User: The target is a DUF6455 domain-containing protein from Rhodobacterales.

Target sequence: MSDLDMPTQPNLVLGPENDHYWLVQRMAKATGIDLVRAANTDILTQQDWAGIVTHCRGCTWSDGCGRWLDQPDDAQRDLPKPCINRKRLAEIKAELEEL

Starting minibinder: NNKFEPLTIEDIEDYIRLMEKAKRRGDLALLSAIAGTLLMRLKDAGHVSKKIEEAIKLSHEIFWSKGYSREEKAEKSEKLIKLVKEIKKDVEKQ

Co-folded model of the target and the binder:
């Protein structure tokens, strides 16, 4: 039985299977990545956003990701190394910091 | 921590403006990023309602938009924006 046998949407709308759309949203929030600003400035394109969520669906670390995300969120955290989107999210974050 | 500052009415209004822009552009990336961010912040701020749950479902539905015509996407985007405007009014009363 998974350690992450949580309700379908534990805070917002996570299902019994991890909903990768919301996992990416939660990851961005936890690591200080302003997705709204990224999309509004064309740093994050429609294809890129869809690709990130699709790429996340292929992740084998999703249970660990959920546990990592459930940690107290008192301070902005660094992107976790096991995140399949780590490189792309780091690039987006760096571009936002340059604005 | 700056990331967890209270969600203000002005923030919600800014999100609505950006959602309107995203709808006009047909920009599902911008729309879904704005909606997801706002709905997360609303839930984190303790807001619970059927309108918020409906908005969450619609935001997710729009994001995937599988099999939807351009017209259906536009209709659902407009419905989501109307829901968020109603949610704003509910928050203003609290």
């Amino acid at each position: 039985m998974s350690d992450l046998d949580m309700p379908t949407q534990p805070n917002l709308v996570l299902g019994p299977e991890n909903d990768h759309y919301w996992l990416v949203q939660r990851m961005a929030k936890a690591t200080g990545i302003d997705l709204v600003r990224a999309a509004n400035t064309d740093i994050l394109t429609q294809q890129d956003w869809a690709g990130i969520v699709t790429h996340c669906r292929g992740c084998t670390w999703s249970d660990g990701c959920g546990r990592w995300l459930d940690q107290p969120d008192d301070a902005q955290r660094d992107l976790p190394k096991p995140c399949i989107n780590r490189k792309r999210l780091a690039e987006i974050k760096a571009e936002l910091e340059e604005l | 921590n700056n990331k967890f500052e209270p969600l203000t009415i002005e923030d919600i209004e800014d999100y609505i403006r950006l959602m309107e822009k995203a709808k006009r552009r047909g920009d599902l990336a911008l729309l879904s990023a704005i909606a997801g961010t706002l709905l997360m912040r609303l839930k984190d701020a303790g807001h619970v309602s059927k309108k918020i749950e409906e908005a969450i479902k619609l935001s997710h539905e729009i994001f995937w938009s599988k099999g939807y015509s351009r017209e259906e996407k536009a209709e659902k985007s407009e419905k989501l924006i109307k829901l968020v405007k109603e949610i704003k009014k509910d928050v203003e009363k609290q």

Every structure and binding outcome here is a computed prediction, not an experimental measurement.

The first mutant combines N1R and F63R. Binder Asn1 grazes target Gln76, while Phe63, in helix 3, rests against target Trp49, Ala50 and Val53. Would you expect the pair to destabilise the complex?

Expert: Yes, the complex is likely destabilised, so the start remains the running best. The mutant cannot be placed reliably on the target. Putting a charge on a hydrophobic patch is a plausible cause, though neither mutation is tested alone.

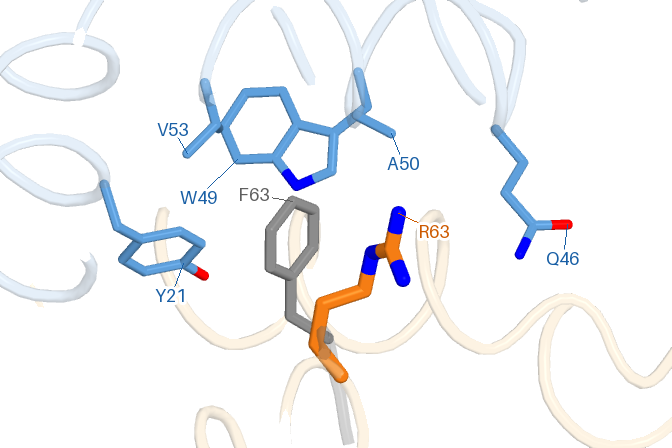
F63R near target Trp49, Ala50 and Val53, with the old side chain gray, the new one orange and target residues blue. Here and below, any dashes link polar atoms that lie close in one sampled model; only those that persist from model to model count as bonds in the text.

User: Binder Ala33, in helix 2, just reaches target Gln25 and Trp49. How does A33L compare with the running best in affinity?

Expert: It is predicted to outperform it by far, and is carried forward. Leu33 nestles against target Gln25, Leu35 and Trp49, probably filling space that alanine leaves empty. Binder Ala29 and Thr37 also gain backbone hydrogen bonds to target Gln46 and Gln25, respectively.

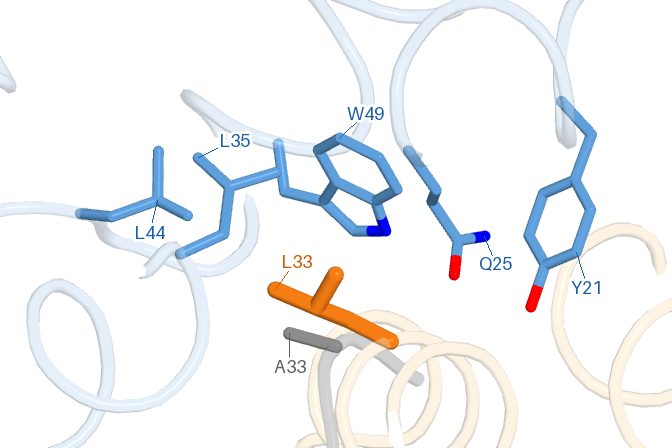
A33L beside target Gln25, Leu35 and Trp49.

User: Binder His60, in helix 3, lies against target Tyr21. Is H60E expected to increase affinity?

Expert: Yes, an increase is expected, and the mutation is kept. Glu60 still touches target Tyr21 and adds hydrogen bonds to Asn18 and Trp22. Its carboxylate probably suits their hydrogen-bond donors.

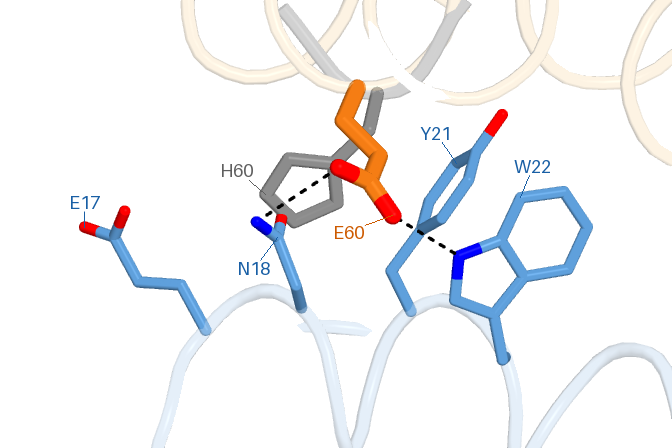
H60E beside target Asn18, Tyr21 and Trp22.

User: Binder Leu18, in helix 1, contacts target Asn40, and Leu33 contacts target Gln25, Leu35 and Trp49. Is a mutant with L18V and L33F worse at binding than the running best?

Expert: Yes, it is predicted to be far worse, so both leucines stay. Val18 touches target Val36 and Asn40, and Phe33 keeps leucine's partners, but binder Leu28 and Ala29 lose contacts with target Gln46. The bulky ring may displace the start of helix 2, although L18V could share the blame.

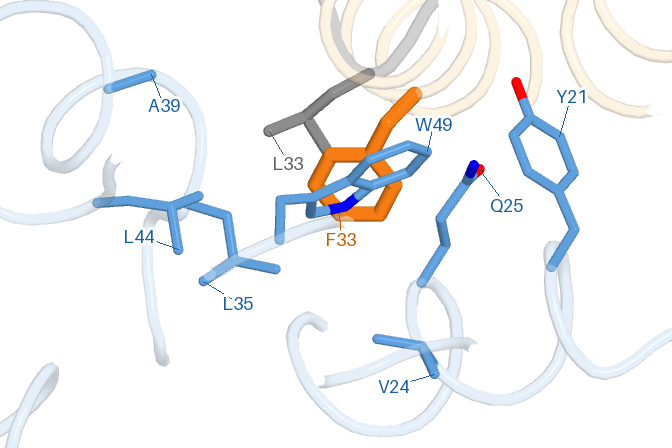
L33F among target Tyr21, Gln25, Leu35 and Trp49.

User: Binder Asn2, in the opening loop, brushes target Lys29, Gly32, Ile33 and Asp34. Should N2G bind worse than the running best?

Expert: No, predicted binding is about the same, and Asn2 stays. Gly2 makes no lasting target contact, suggesting that those light touches matter little.

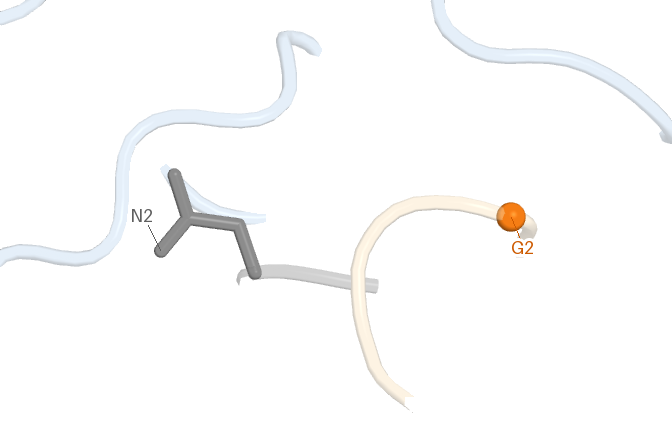
N2G, with the old binder overlaid on the new pose and no target residue close enough to draw.

User: Binder Leu33 sits against target Gln25, Leu35 and Trp49, and Phe63 against target Tyr21, Trp49, Ala50 and Val53. Would you expect L33R with F63H to destabilise the complex?

Expert: Yes, it is likely greatly destabilised, and both mutations are dropped. No dependable bound arrangement emerges. The surface around target Trp49 probably prefers hydrophobic partners to charged or polar ones, though the two effects cannot be separated.

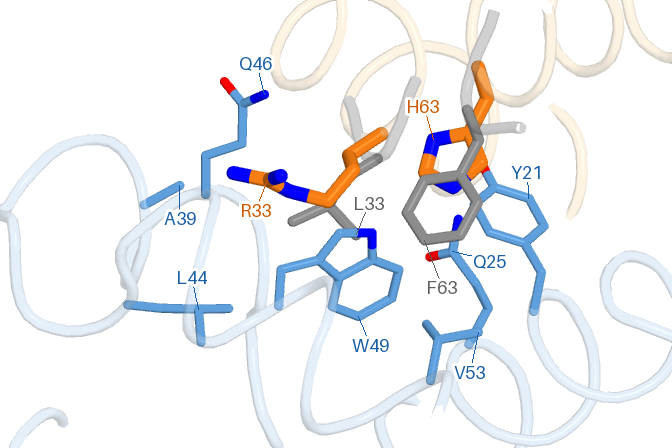
L33R and F63H near target Tyr21, Gln25, Trp49 and Val53.

User: N2K puts a positive charge where binder Asn2 skims target Lys29 and Asp34. How does its affinity compare with the running best?

Expert: The two match closely in the predictions, so nothing changes. Lys2 finds no steady partner, perhaps because the chain end is too mobile to hold a salt bridge.

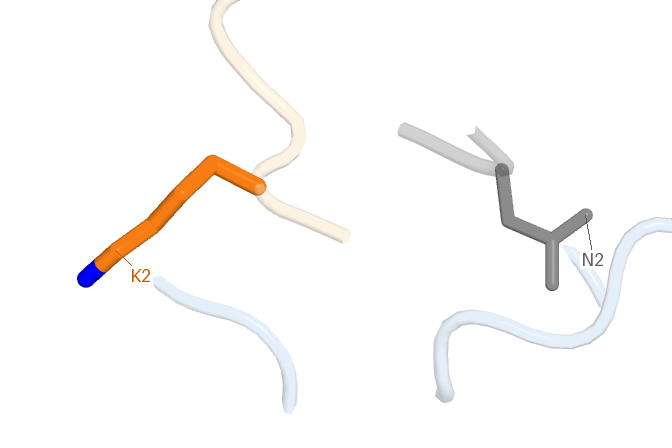
N2K, with the old binder overlaid on the new pose and no target residue within drawing range.

User: N2E gives that same lightly touching position a negative charge. Is it expected to increase affinity?

Expert: No; no change is expected, and it is not kept. Glu2 has no stable target contact, and binder Asp27 loses its contact with target Gln46. Position 2 seems indifferent to charge.

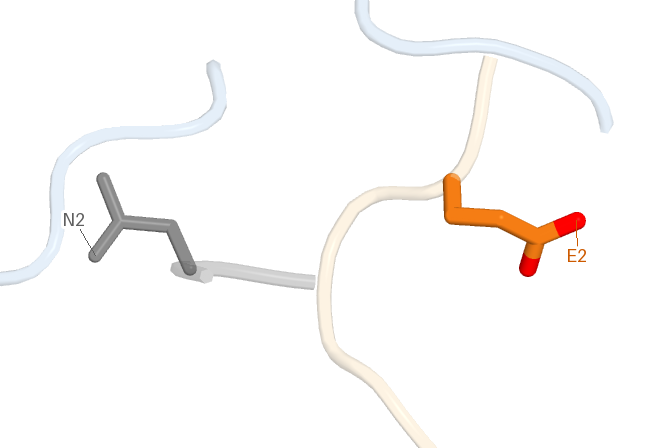
N2E, with the old binder superimposed on the new pose and no target residue near enough to show.

User: Binder Thr37, in helix 2, touches target Val36 and makes a backbone hydrogen bond to Gln25. Is T37W worse at binding than the running best?

Expert: No, it is predicted to be better, and becomes the running best. Trp37 keeps the hydrogen bond and spreads across target Gln25, Ala28, Lys29, Asp34, Leu35 and Val36. The broad ring probably buries surface that threonine cannot reach. Target Lys29 also gains a salt bridge with binder Glu5 and a contact with binder Arg41.

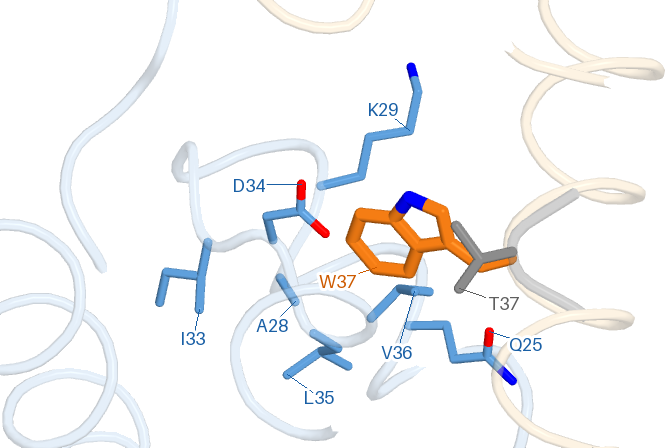
T37W against target Gln25, Ala28, Lys29, Leu35 and Val36.

User: Binder Met40, also in helix 2, lies along target Gln25, Arg26 and Lys29. Should M40Y bind worse than the running best?

Expert: Yes, predicted binding is far worse, so Met40 stays. Tyr40 contacts target Trp22 instead, and target Lys29 loses its contacts with binder Glu5 and Arg41. A rigid ring probably cannot follow the surface as flexible methionine does.

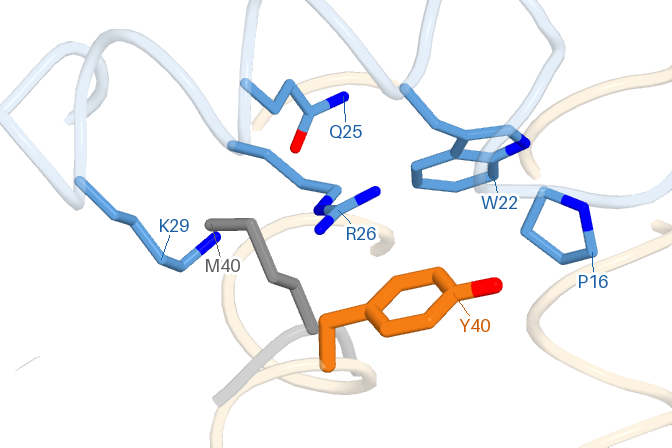
M40Y near target Trp22, Gln25, Arg26 and Lys29.

User: In the binder's loops, Asp27 grazes target Gln46, while Trp64 touches target Glu17 and Val53 and hydrogen-bonds to Asn18. Would you expect D27R with W64S to destabilise the complex?

Expert: No, the complex is likely stabilised, and both are carried forward. Arg27 settles against target Gln46, which gains backbone hydrogen bonds with binder Leu28 and Ala29. Ser64 only brushes target Glu17. A closer fit at Gln46 may outweigh the lost tryptophan contacts, but neither mutation can be credited alone.

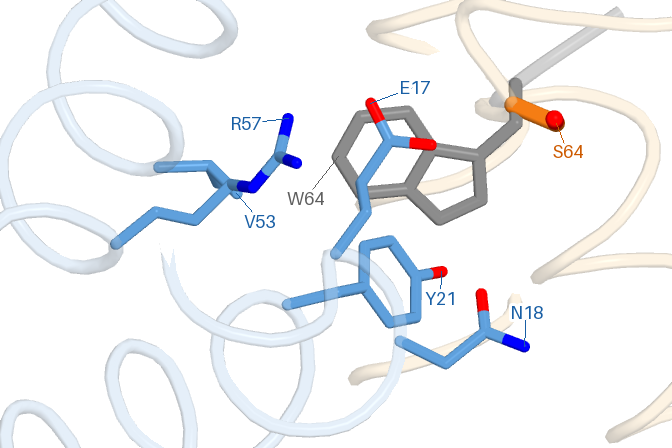
W64S near target Glu17, Asn18 and Val53.

User: Binder Phe4, in the opening loop, rests on target Lys29, Gly32 and Asp34. How does F4I compare with the running best in affinity?

Expert: Its predicted affinity is a close match, and Phe4 stays. Ile4 reaches the same target residues, so an aromatic ring seems unnecessary.

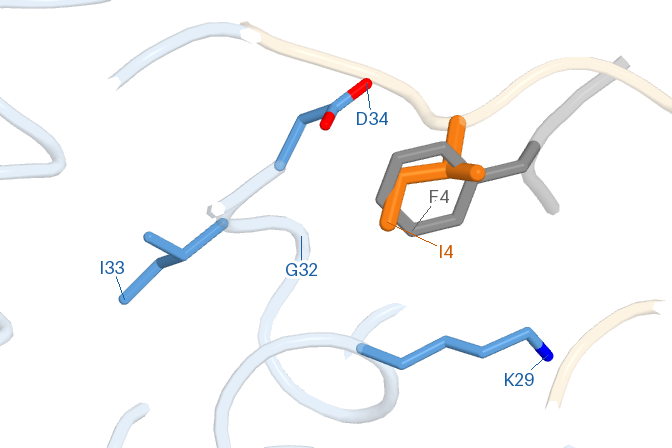
F4I beside target Lys29, Gly32 and Asp34.

User: Is F4M, replacing that same phenylalanine, expected to increase affinity?

Expert: No; no change is expected, and the running best stands. Met4 keeps only the contact with target Lys29, suggesting that those with Gly32 and Asp34 add little.

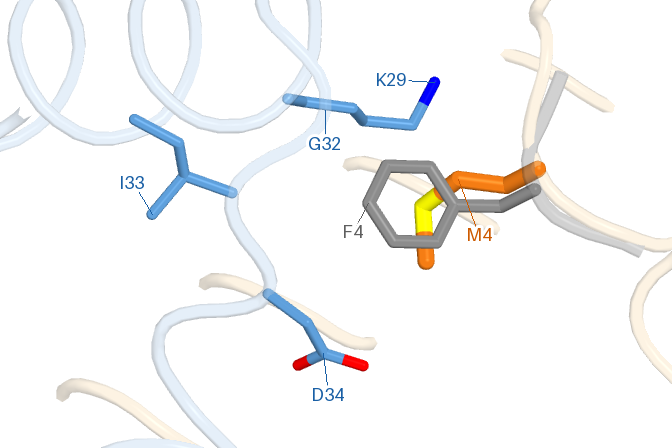
F4M near target Lys29, Gly32 and Asp34.

User: Binder Gly36, in helix 2, lightly touches target Tyr21, Trp22 and Gln25. Is G36V worse at binding than the running best?

Expert: Yes, modelled binding is worse, so glycine stays. Val36 presses against those residues, but binder Arg27, Leu30 and Glu60 lose packing with target Gln46, Trp49 and Trp22, respectively. The branched side chain may wedge the surfaces apart.

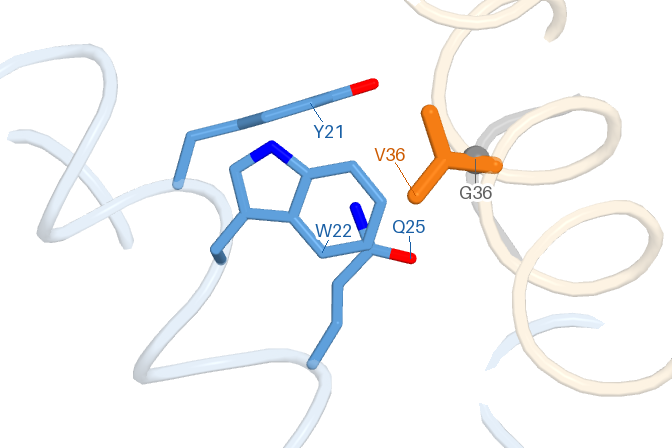
G36V facing target Tyr21, Trp22 and Gln25.

User: Binder Ala29, early in helix 2, touches target Gln46 and makes backbone hydrogen bonds to it and to target Trp49. Should A29Y bind worse than the running best?

Expert: No, it is expected to bind about as well, and is not adopted. Tyr29 keeps the Gln46 contacts but lacks the bond to Trp49. Its ring appears to find no new partner.

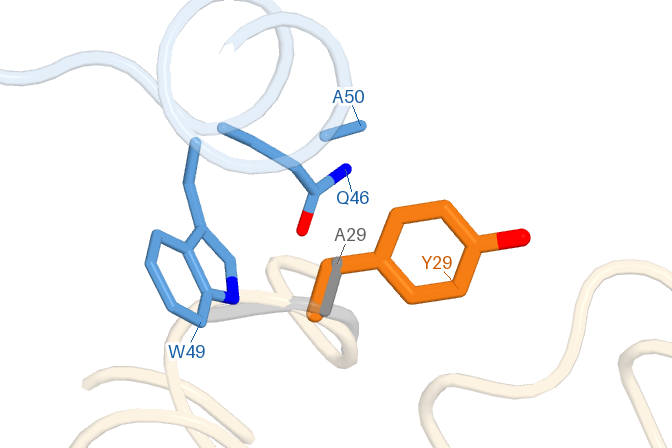
A29Y near target Gln46, Trp49 and Ala50.

User: Would you expect A29L, replacing the same alanine, to destabilise the complex?

Expert: No, stability likely stays the same, and Ala29 remains. Leu29 also retains the packing and backbone bond with target Gln46, so the backbone probably matters more here than the side chain.

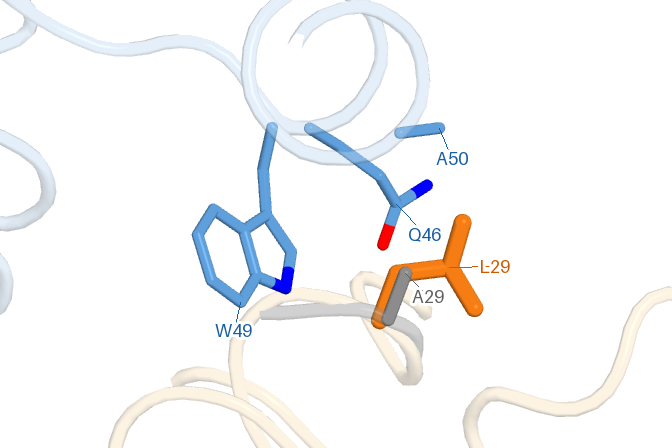
A29L near target Gln46, Trp49 and Ala50.

User: Binder Lys21, in helix 1, only just reaches target Asn40. How does K21G compare with the running best in affinity?

Expert: They are predicted to be comparable, so Lys21 stays. Gly21 has no persistent target contact, and the lysine probably contributes little.

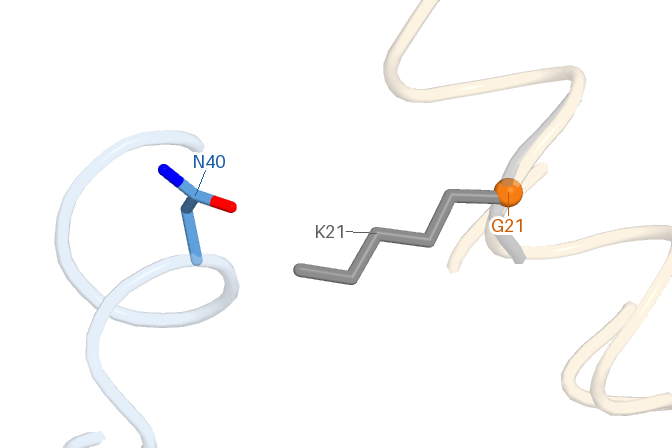
K21G near target Asn40.

User: Which design is best overall?

Expert: The one carrying D27R, A33L, T37W, H60E and W64S. It is predicted to bind far better than the start, with a confidently modelled interface.

Its sequence: NNKFEPLTIEDIEDYIRLMEKAKRRGRLALLSLIAGWLLMRLKDAGHVSKKIEEAIKLSEEIFSSKGYSREEKAEKSEKLIKLVKEIKKDVEKQ

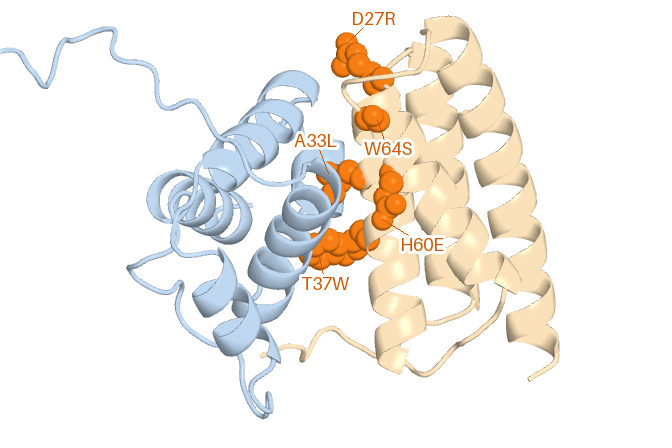
The final complex, with the target pale blue, the binder pale orange and side chains that differ from the start as orange spheres.

User: What does this target want from a binder?

Expert: The predictions favor a closely fitted, hydrophobic face on helix 2: leucine at 33 against target Leu35 and Trp49, tryptophan at 37 reaching from target Gln25 to Val36, flexible methionine at 40 along target Arg26 and Lys29, and tiny glycine at 36.

On helix 3, they favor glutamate at 60 to accept hydrogen bonds from target Asn18 and Trp22. Paired mutations also support keeping Phe63 on the target's Trp49 patch and combining Arg27 with Ser64, which accompanies backbone bonding to target Gln46. Binder positions 2, 4, 21 and 29 tolerate the replacements tried, without gain.

The predictions argue against valine's bulk at 36 and tyrosine's ring at 40. On the less direct evidence of double mutants, they also disfavor an aromatic or charged residue at 33 and a polar or charged one at 63.